Engineer: Our nanobody covers a patch of β-strands and adjoining loops on a cold-shock protein from Pedobacter.

The target sequence is: MRTGTILSFNKLAGVGILKDLNNQTIRFHTENTKLLPLRGDVVSFDIGFVNRSLVATNLKVVTKSISANI

The starting binder is: EVQLVESGGGLVQPGGSLRLSCAASGRISDDLLEAWFRQAPGQEREFVAGIVVFIGRTLYADSVRGRFTNSRDNSKNTLYLQMNSLRAEDTAVYYCAAANPFGNINVDKAESYKYWGQGTLVTVSS

Folding the sequences together gives this model.
């Protein structure tokens, strides 16, 4: 299990990019349209492959990106 | 530098079927969202169907879900749109388009797409 930060997520396409702890970008996809990761969310994930391309799988939000009260 | 060429348009009666093809060439990668848009006279281009190439996920506008099937032959880099149960409101110029879905784009908006074909006319009429 690994940790990364969401850089982008396209809800309609069900794909996005996260950044791991080494600043490497990893593509991800989700089969569950209820999972709505937002830019800045910290997620846990596993490494998988689609057509020999490295992808992040089993995404779970660990820390939501939220605005602080002023 | 992706080139897209549509074919398969024509005249068909209501309730009929038609299959469109979009041949892709140039710098093809699995990083693309490939999509069909259509434009009726006096309307903006509207999203019809798409495929996220690296995972094979298909997307459909609600107006065509259950009637149209989007598919791809990866060995030929060719996108297909099988259109069944055609209606007069399906009459339009159909465009093949491509974009990168991994950025922050609206997949149902034509301005998000970088590459476009020239279009093929589909007419559904008695």

What is that surface like?

Analyst: It has nonpolar residues, including Leu12, Ala13, Val15, Ile17, Val50 and Val55, alongside polar Asn10 and charged Arg27 and Glu31. Numbering runs sequentially along each chain, with no antibody scheme. All structures and outcomes here are computed predictions, untested by experiment.

Engineer: The binder's Arg57, in CDR2, hydrogen-bonds to the target backbone at Ala13, Gly14 and Thr30 and forms a salt bridge with Glu31. Its Phe102, in CDR3, lies against target Val15, Gly16, Ile17 and Arg27. Does Arg57Asn/Phe102Arg enhance predicted binding?

Analyst: No, it reduces predicted binding, and no reliable pose emerges. Losing the salt bridge or putting a charge on the nonpolar patch could each be responsible.

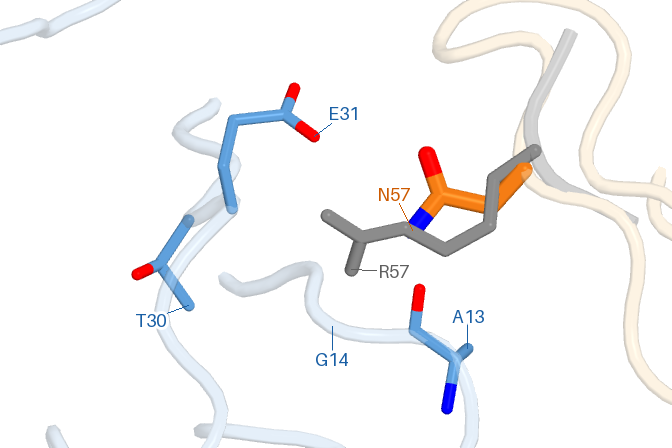
Arg57Asn overlaid on the earlier pose, with the old side chain gray, the new one orange, and target Ala13, Gly14, Thr30 and Glu31 blue. In every panel, a dashed line is a polar contact in that particular model; only those that persist from model to model count as bonds in the text.

Engineer: Binder Asp31 pairs with target Arg27, Ile55 touches target His29, Pro101 touches target Val15, and Asp108 has no lasting contact. Is Asp31Gln/Ile55Thr/Pro101Met/Asp108Ile a predicted gain in affinity?

Analyst: No, modelled affinity falls. The binder's placement is uncertain, though removing a salt bridge and some nonpolar surface may contribute.

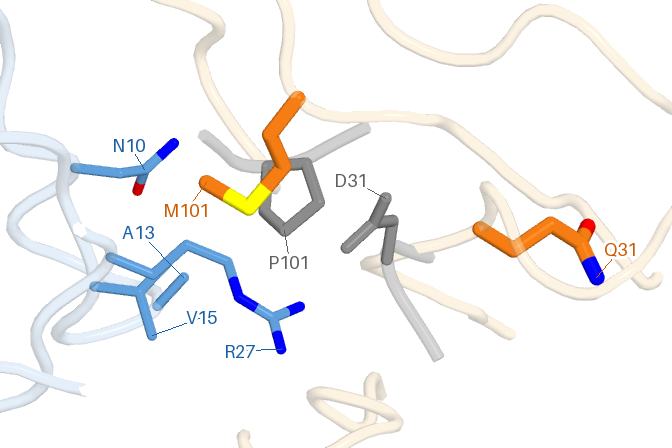
Pro101Met and Asp31Gln overlaid on the earlier pose, near target Asn10, Ala13, Val15 and Arg27.

Engineer: Binder Ile105 makes a backbone hydrogen bond to target Asn10. What does Ile105Gly do to the modelled strength of the complex?

Analyst: Nothing notable, so the starting design remains the running best. The pose shifts but the bond survives, presumably because it needs no side chain.

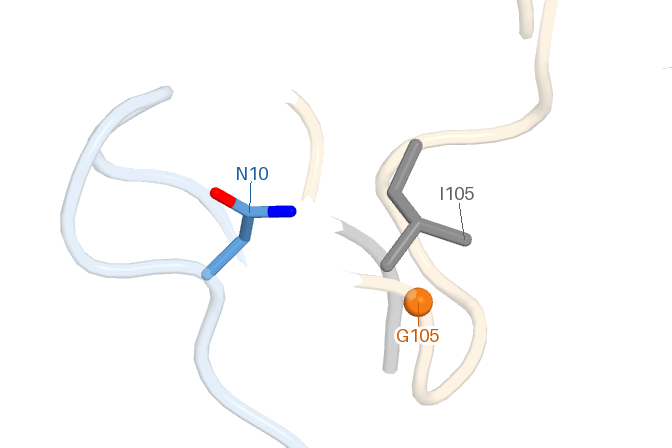
Ile105Gly beside target Asn10.

Engineer: Binder Leu59 grazes target Leu12 and Ala13, and binder Val107 rests on that same leucine. Is Leu59Tyr/Val107Ile expected to enhance binding?

Analyst: No, it is expected to reduce binding. There is no dependable pose, but both side chains grow and may crowd target Leu12.

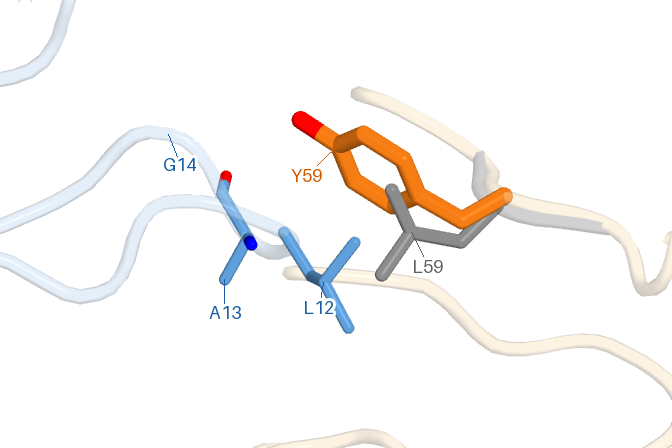
Leu59Tyr overlaid on the earlier pose, near target Leu12, Ala13 and Gly14.

Engineer: Binder Arg57 holds the target's backbone and Glu31, while binder Asn104 has no regular partner. Is Arg57Lys/Asn104Asp a gain in computed affinity?

Analyst: Yes, computed affinity improves, making this the running best. In a shifted pose, Lys57 keeps the salt bridge, lies along target Glu31 and hydrogen-bonds to the backbone of target Leu12. Binder Ile55 gains contact with target Val15 and Glu31, while Asp104 finds no steady partner. Lysine may allow a closer fit while preserving the charge, but neither edit is tried alone.

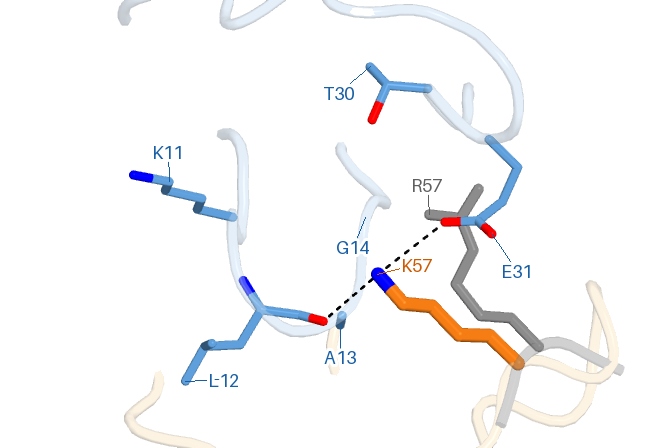
Arg57Lys with target Leu12, Ala13, Gly14, Thr30 and Glu31.

Engineer: Binder Pro101 sits against target Val15. What does Pro101Val do to the predicted strength of the complex?

Analyst: It strengthens the modelled complex and joins the running best. Val101 touches the same residue, so the contacts don't explain the gain. A branched side chain or a less constrained backbone may fit better.

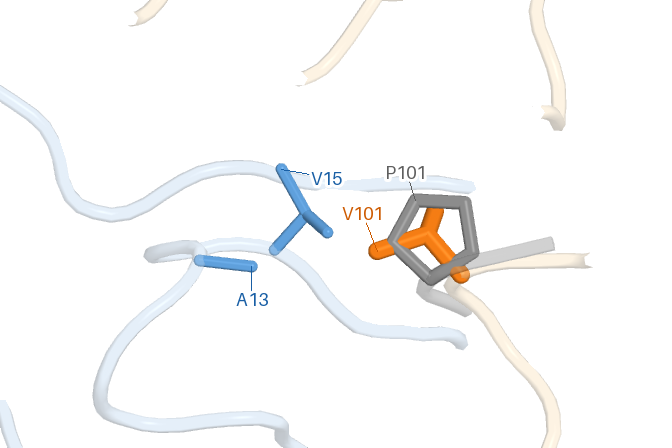
Pro101Val beside target Ala13 and Val15.

Engineer: Binder Phe54 contacts target Val15, Arg27, Val50 and Val55. Does Phe54Leu enhance modelled binding?

Analyst: No, modelled binding drops. Leu54 keeps target Arg27 and Val55 but loses Val15 and Val50. Binder Asp30 gains a hydrogen bond to target Ser53, yet binder Ile55 and Lys57 let go of target Glu31. The smaller side chain seems to fill this site less well here.

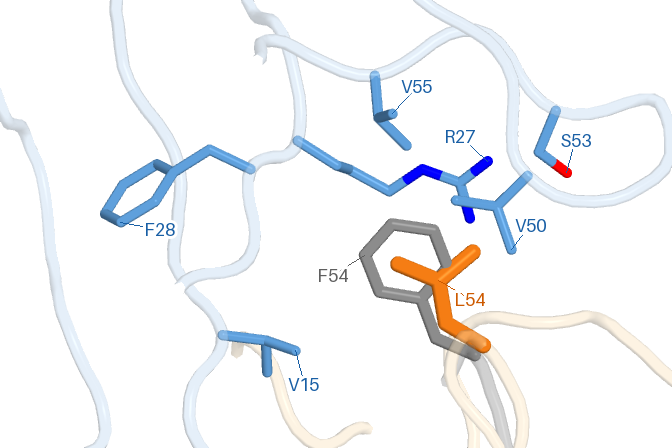
Phe54Leu among target Val15, Arg27, Val50, Ser53 and Val55.

Engineer: Binder Ile55 touches target Val15, His29 and Glu31. Binder Leu59 and Val107 meet target Leu12, and binder Val101 meets target Val15. Is Ile55Leu/Leu59Val/Val101Tyr/Val107Arg an expected gain in affinity?

Analyst: No, predicted affinity falls sharply, and the binder cannot be placed reliably. Bulky tyrosine and charged arginine may suit these small nonpolar contacts poorly, though no single edit can be blamed.

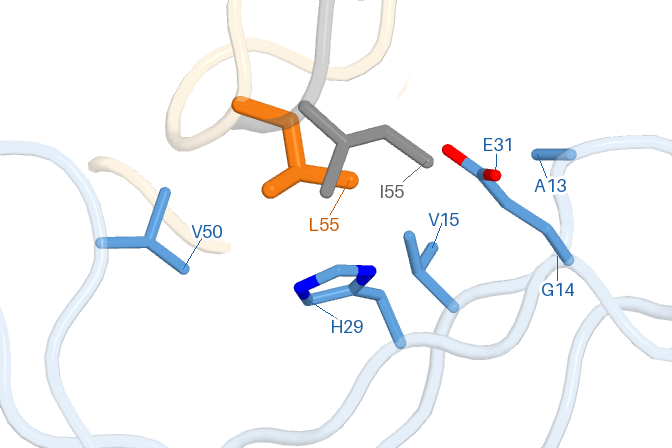
Ile55Leu near target Val15, His29, Glu31 and Val50.

Engineer: Binder Asp30, in CDR1, forms a salt bridge with target Arg27, and binder Phe54 covers that arginine and the nearby valines. Binder Gly103 has no stable contact, and Val107 touches target Leu12. What does Asp30Pro/Phe54Leu/Gly103Glu/Val107Asn do to the computed strength of the complex?

Analyst: It is predicted to strengthen it, and all four edits enter the running best. Leu54 now reaches target Val15, Arg27, Val50 and Val55, with a backbone hydrogen bond to Asn51. Pro30 only brushes target Arg27 and Ser53, and Glu103 has no steady partner.

Asn107 hydrogen-bonds to target Asn10, which also touches binder Val101 and bonds to its backbone instead of Ile105's. Binder Ile55 gains target Val50. Since leucine alone was unfavorable, the accompanying edits probably change how it sits.

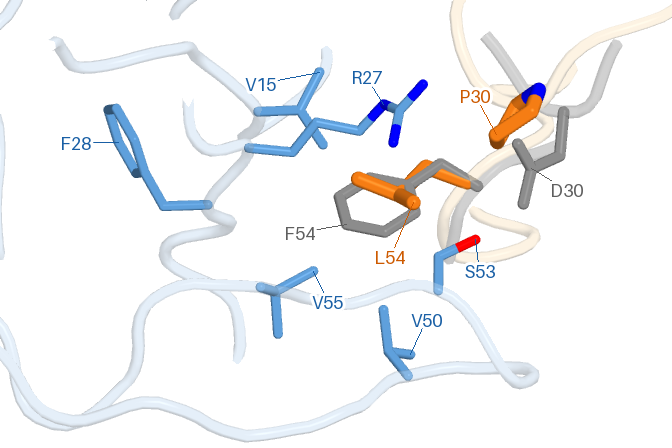
Phe54Leu and Asp30Pro with target Val15, Arg27, Val50, Ser53 and Val55.

Engineer: Binder Phe102 spans target Val15, Gly16, Ile17 and Arg27, and its backbone bonds to target Ser8. Does Phe102Pro enhance predicted binding?

Analyst: No, it greatly reduces predicted binding, leaving no trustworthy pose. Proline lacks both the aromatic ring and a backbone NH, so packing and hydrogen bonding could both suffer.

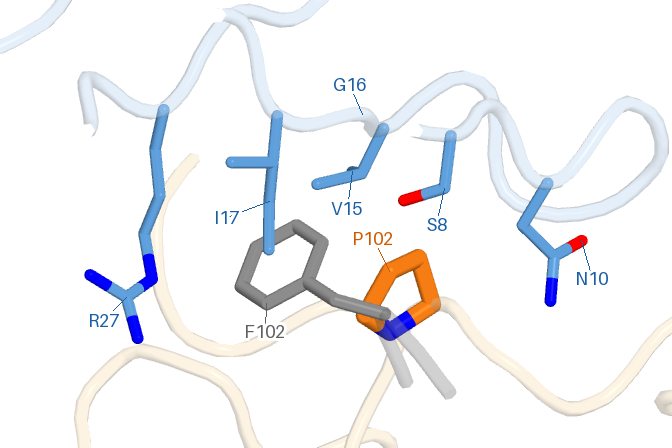
Phe102Pro with target Ser8, Val15, Gly16, Ile17 and Arg27.

Engineer: Binder Leu54 lies among target Val15, Arg27, Val50 and Val55. Is the reversal Leu54Phe a modelled gain in affinity?

Analyst: No, modelled affinity drops steeply. Phe54 keeps the backbone bond to target Asn51 but loses target Val50. Its neighbors adjust: binder Lys57 trades the backbone of target Leu12 for that of Ala13, Val52 loses target Ala13, and Ile55 loses target Glu31. The preferred size at position 54 appears to depend on the surrounding sequence.

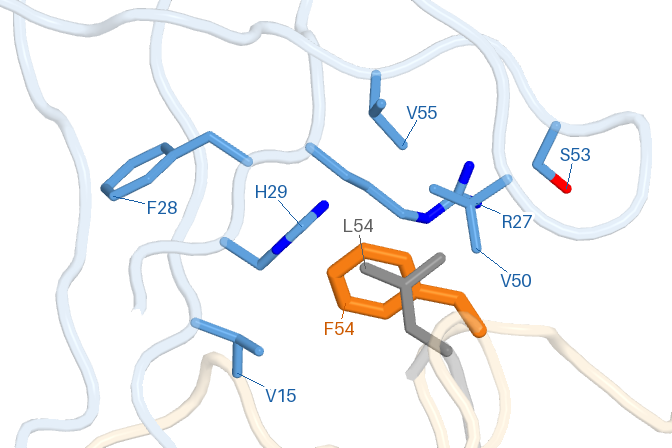
Leu54Phe among target Val15, Arg27, Val50 and Val55.

Engineer: Binder Asp31 forms a salt bridge with target Arg27. What does Asp31Phe do to the expected strength of the complex?

Analyst: It weakens the predicted complex severely, with no clear placement. Phenylalanine cannot balance the arginine's charge, which may matter especially with binder Asp30 already gone.

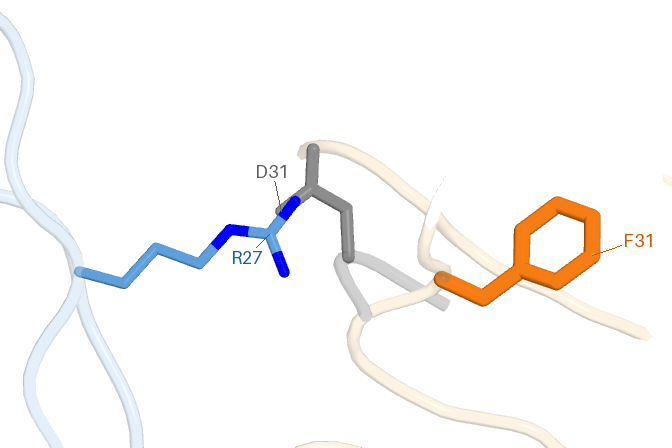
Asp31Phe beside target Arg27.

Engineer: Binder Pro30 skims target Arg27, Asp31 pairs with it, Lys57 holds target Leu12 and Glu31, and Asn107 bonds to target Asn10. Does Pro30Ala/Asp31Glu/Lys57Arg/Asn107Lys enhance computed binding?

Analyst: No, computed binding is far weaker, and the pose is unresolved. Binder positions 31 and 57 keep their charges, so side-chain reach may matter, but replacing Pro30 or Asn107 could also explain it.

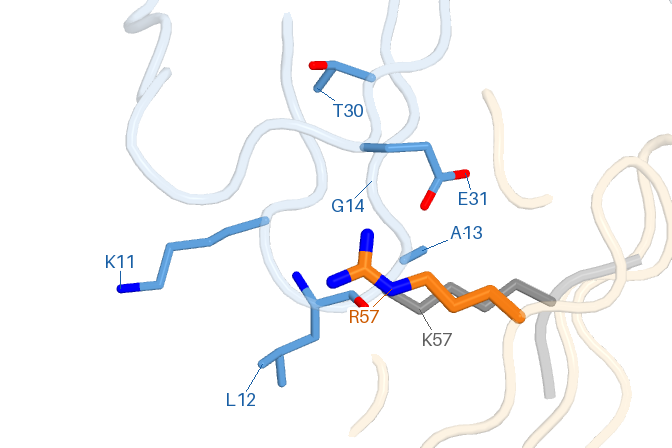
Lys57Arg with target Leu12, Ala13, Gly14 and Glu31.

Engineer: Binder Val53 lightly contacts target Asn51, and Lys57 pairs with target Glu31. Is Val53His/Lys57Asn a predicted gain in affinity?

Analyst: No, predicted affinity is much lower, and no convincing arrangement appears. Short, neutral asparagine cannot make the salt bridge, a plausible cause, although the histidine may contribute.

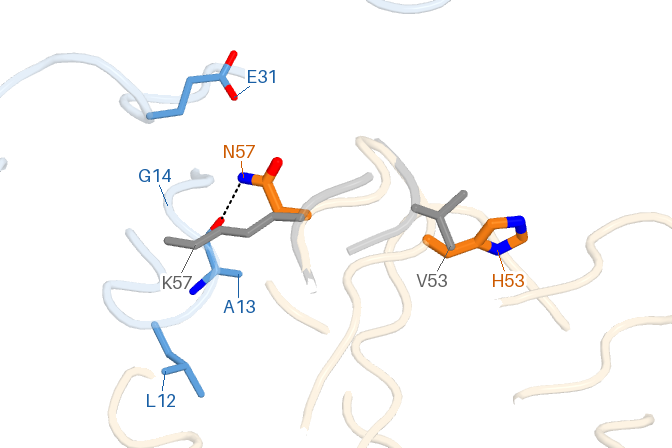
Lys57Asn and Val53His with target Leu12, Ala13, Gly14 and Glu31.

Engineer: Binder Ile55 touches target Val15, His29, Glu31 and Val50, while binder Phe102 covers the patch around target Gly16. What does Ile55Gln/Phe102Trp do to the modelled strength of the complex?

Analyst: It weakens the modelled complex greatly. The new contacts are uncertain, but glutamine may be too polar for its site, or tryptophan too large.

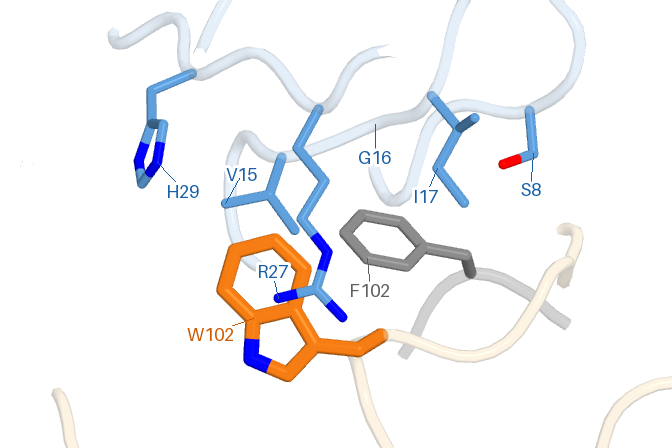
Phe102Trp with target Ser8, Val15, Gly16, Ile17 and Arg27.

Engineer: Starting from those same contacts, does Ile55Phe/Phe102Leu enhance predicted binding?

Analyst: No, predicted binding falls heavily, without a settled pose. Both replacements are nonpolar, which suggests that shape matters at one or both positions.

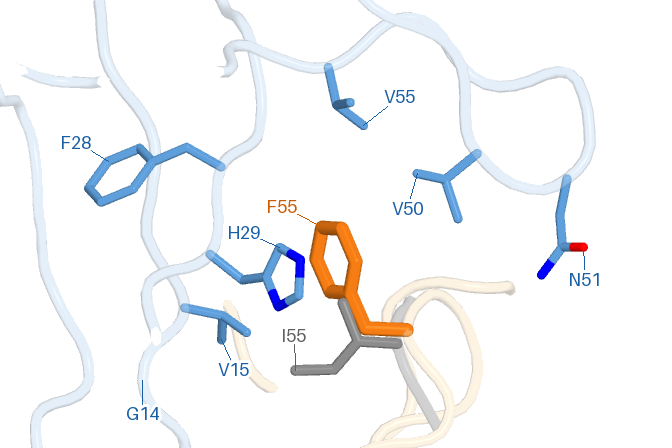
Ile55Phe near target Val15, His29, Val50 and Asn51.

Engineer: Binder Val101 touches target Asn10 and Val15, with a backbone bond to the asparagine. Is Val101Thr a gain in computed affinity?

Analyst: No, computed affinity is far lower. Thr101 retains the same contacts, so they don't explain the loss. Threonine has nearly valine's shape, and partly burying its hydroxyl may be costly.

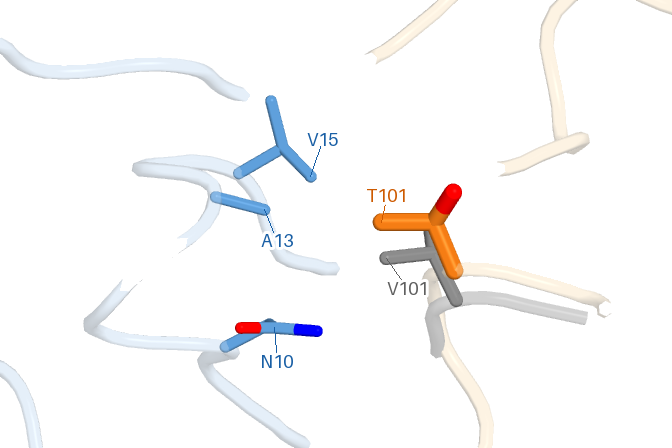
Val101Thr beside target Asn10, Ala13 and Val15.

Engineer: Binder Asn107 hydrogen-bonds to target Asn10. What does Asn107Ser do to the predicted strength of the complex?

Analyst: It weakens the predicted complex. Ser107 makes only glancing contact with target Asn10 and Leu12, although binder Leu59 settles against that leucine. Serine is probably too short to keep the bond.

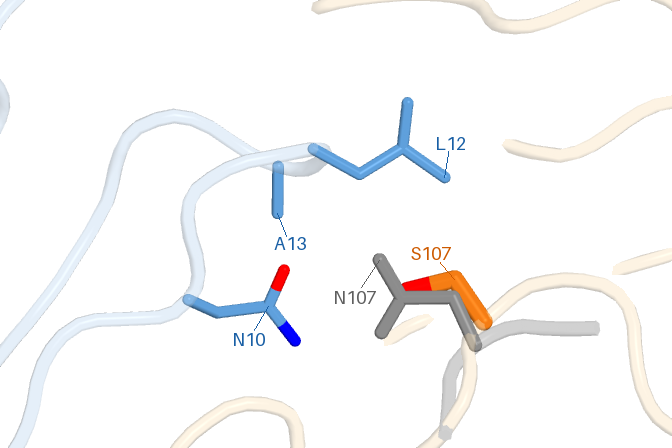
Asn107Ser near target Asn10, Leu12 and Ala13.

Engineer: Binder Val52 rests against target Ala13 and Val15. Is Val52Asn expected to enhance binding?

Analyst: No, much weaker binding is expected, and the binder's position is unclear. An amide would likely give up water here without finding a polar partner.

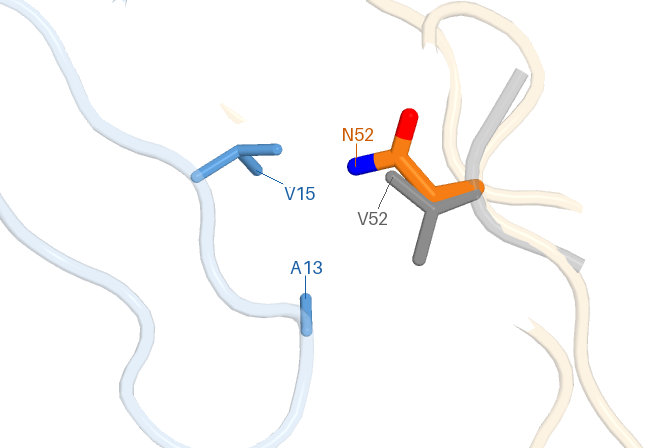
Val52Asn overlaid on the earlier pose, beside target Ala13 and Val15.

Engineer: Which design is best overall?

Analyst: The one carrying Asp30Pro/Phe54Leu/Arg57Lys/Pro101Val/Gly103Glu/Asn104Asp/Val107Asn. It is predicted to bind far better than the start, and its interface is modelled with confidence.

Its sequence is: EVQLVESGGGLVQPGGSLRLSCAASGRISPDLLEAWFRQAPGQEREFVAGIVVLIGKTLYADSVRGRFTNSRDNSKNTLYLQMNSLRAEDTAVYYCAAANVFEDINNDKAESYKYWGQGTLVTVSS

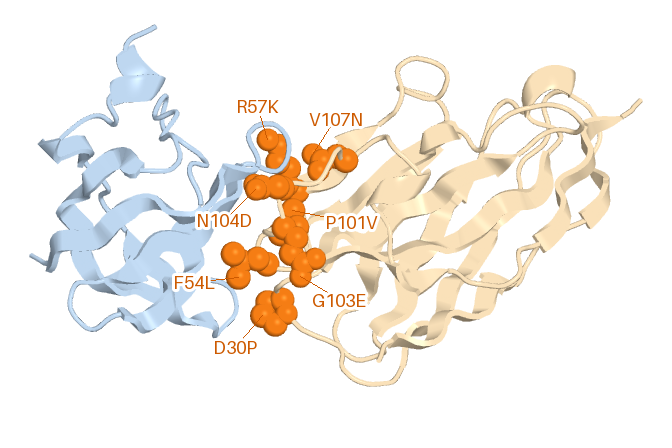
The whole final complex, with the target pale blue, the binder pale orange and side chains that differ from the start as orange spheres.

Engineer: What does this target want from a binder?

Analyst: The predictions favor a closely fitted nonpolar cluster around target Val15, made from binder Val52, Leu54 and Ile55 in CDR2 and Val101 and Phe102 in CDR3. Leucine is preferred at 54 only in the company of the edits that arrive with it.

Around that cluster, they favor aspartate at binder position 31 for target Arg27, lysine at 57 for target Glu31, and asparagine at 107 for target Asn10. Binder Asp104 also pairs with target Arg39 in the final model, though its contribution is never isolated.

They disfavor polar side chains at binder positions 52 and 101, an aromatic in place of the acid at 31, and shortening Asn107 to serine. Every design that replaces Ile55 or Phe102, or removes the charge at 57, also fares worse, although most of those carry other edits. Keeping a charge or a nonpolar character is no guarantee, because the predictions also appear to depend on length, shape and neighboring residues.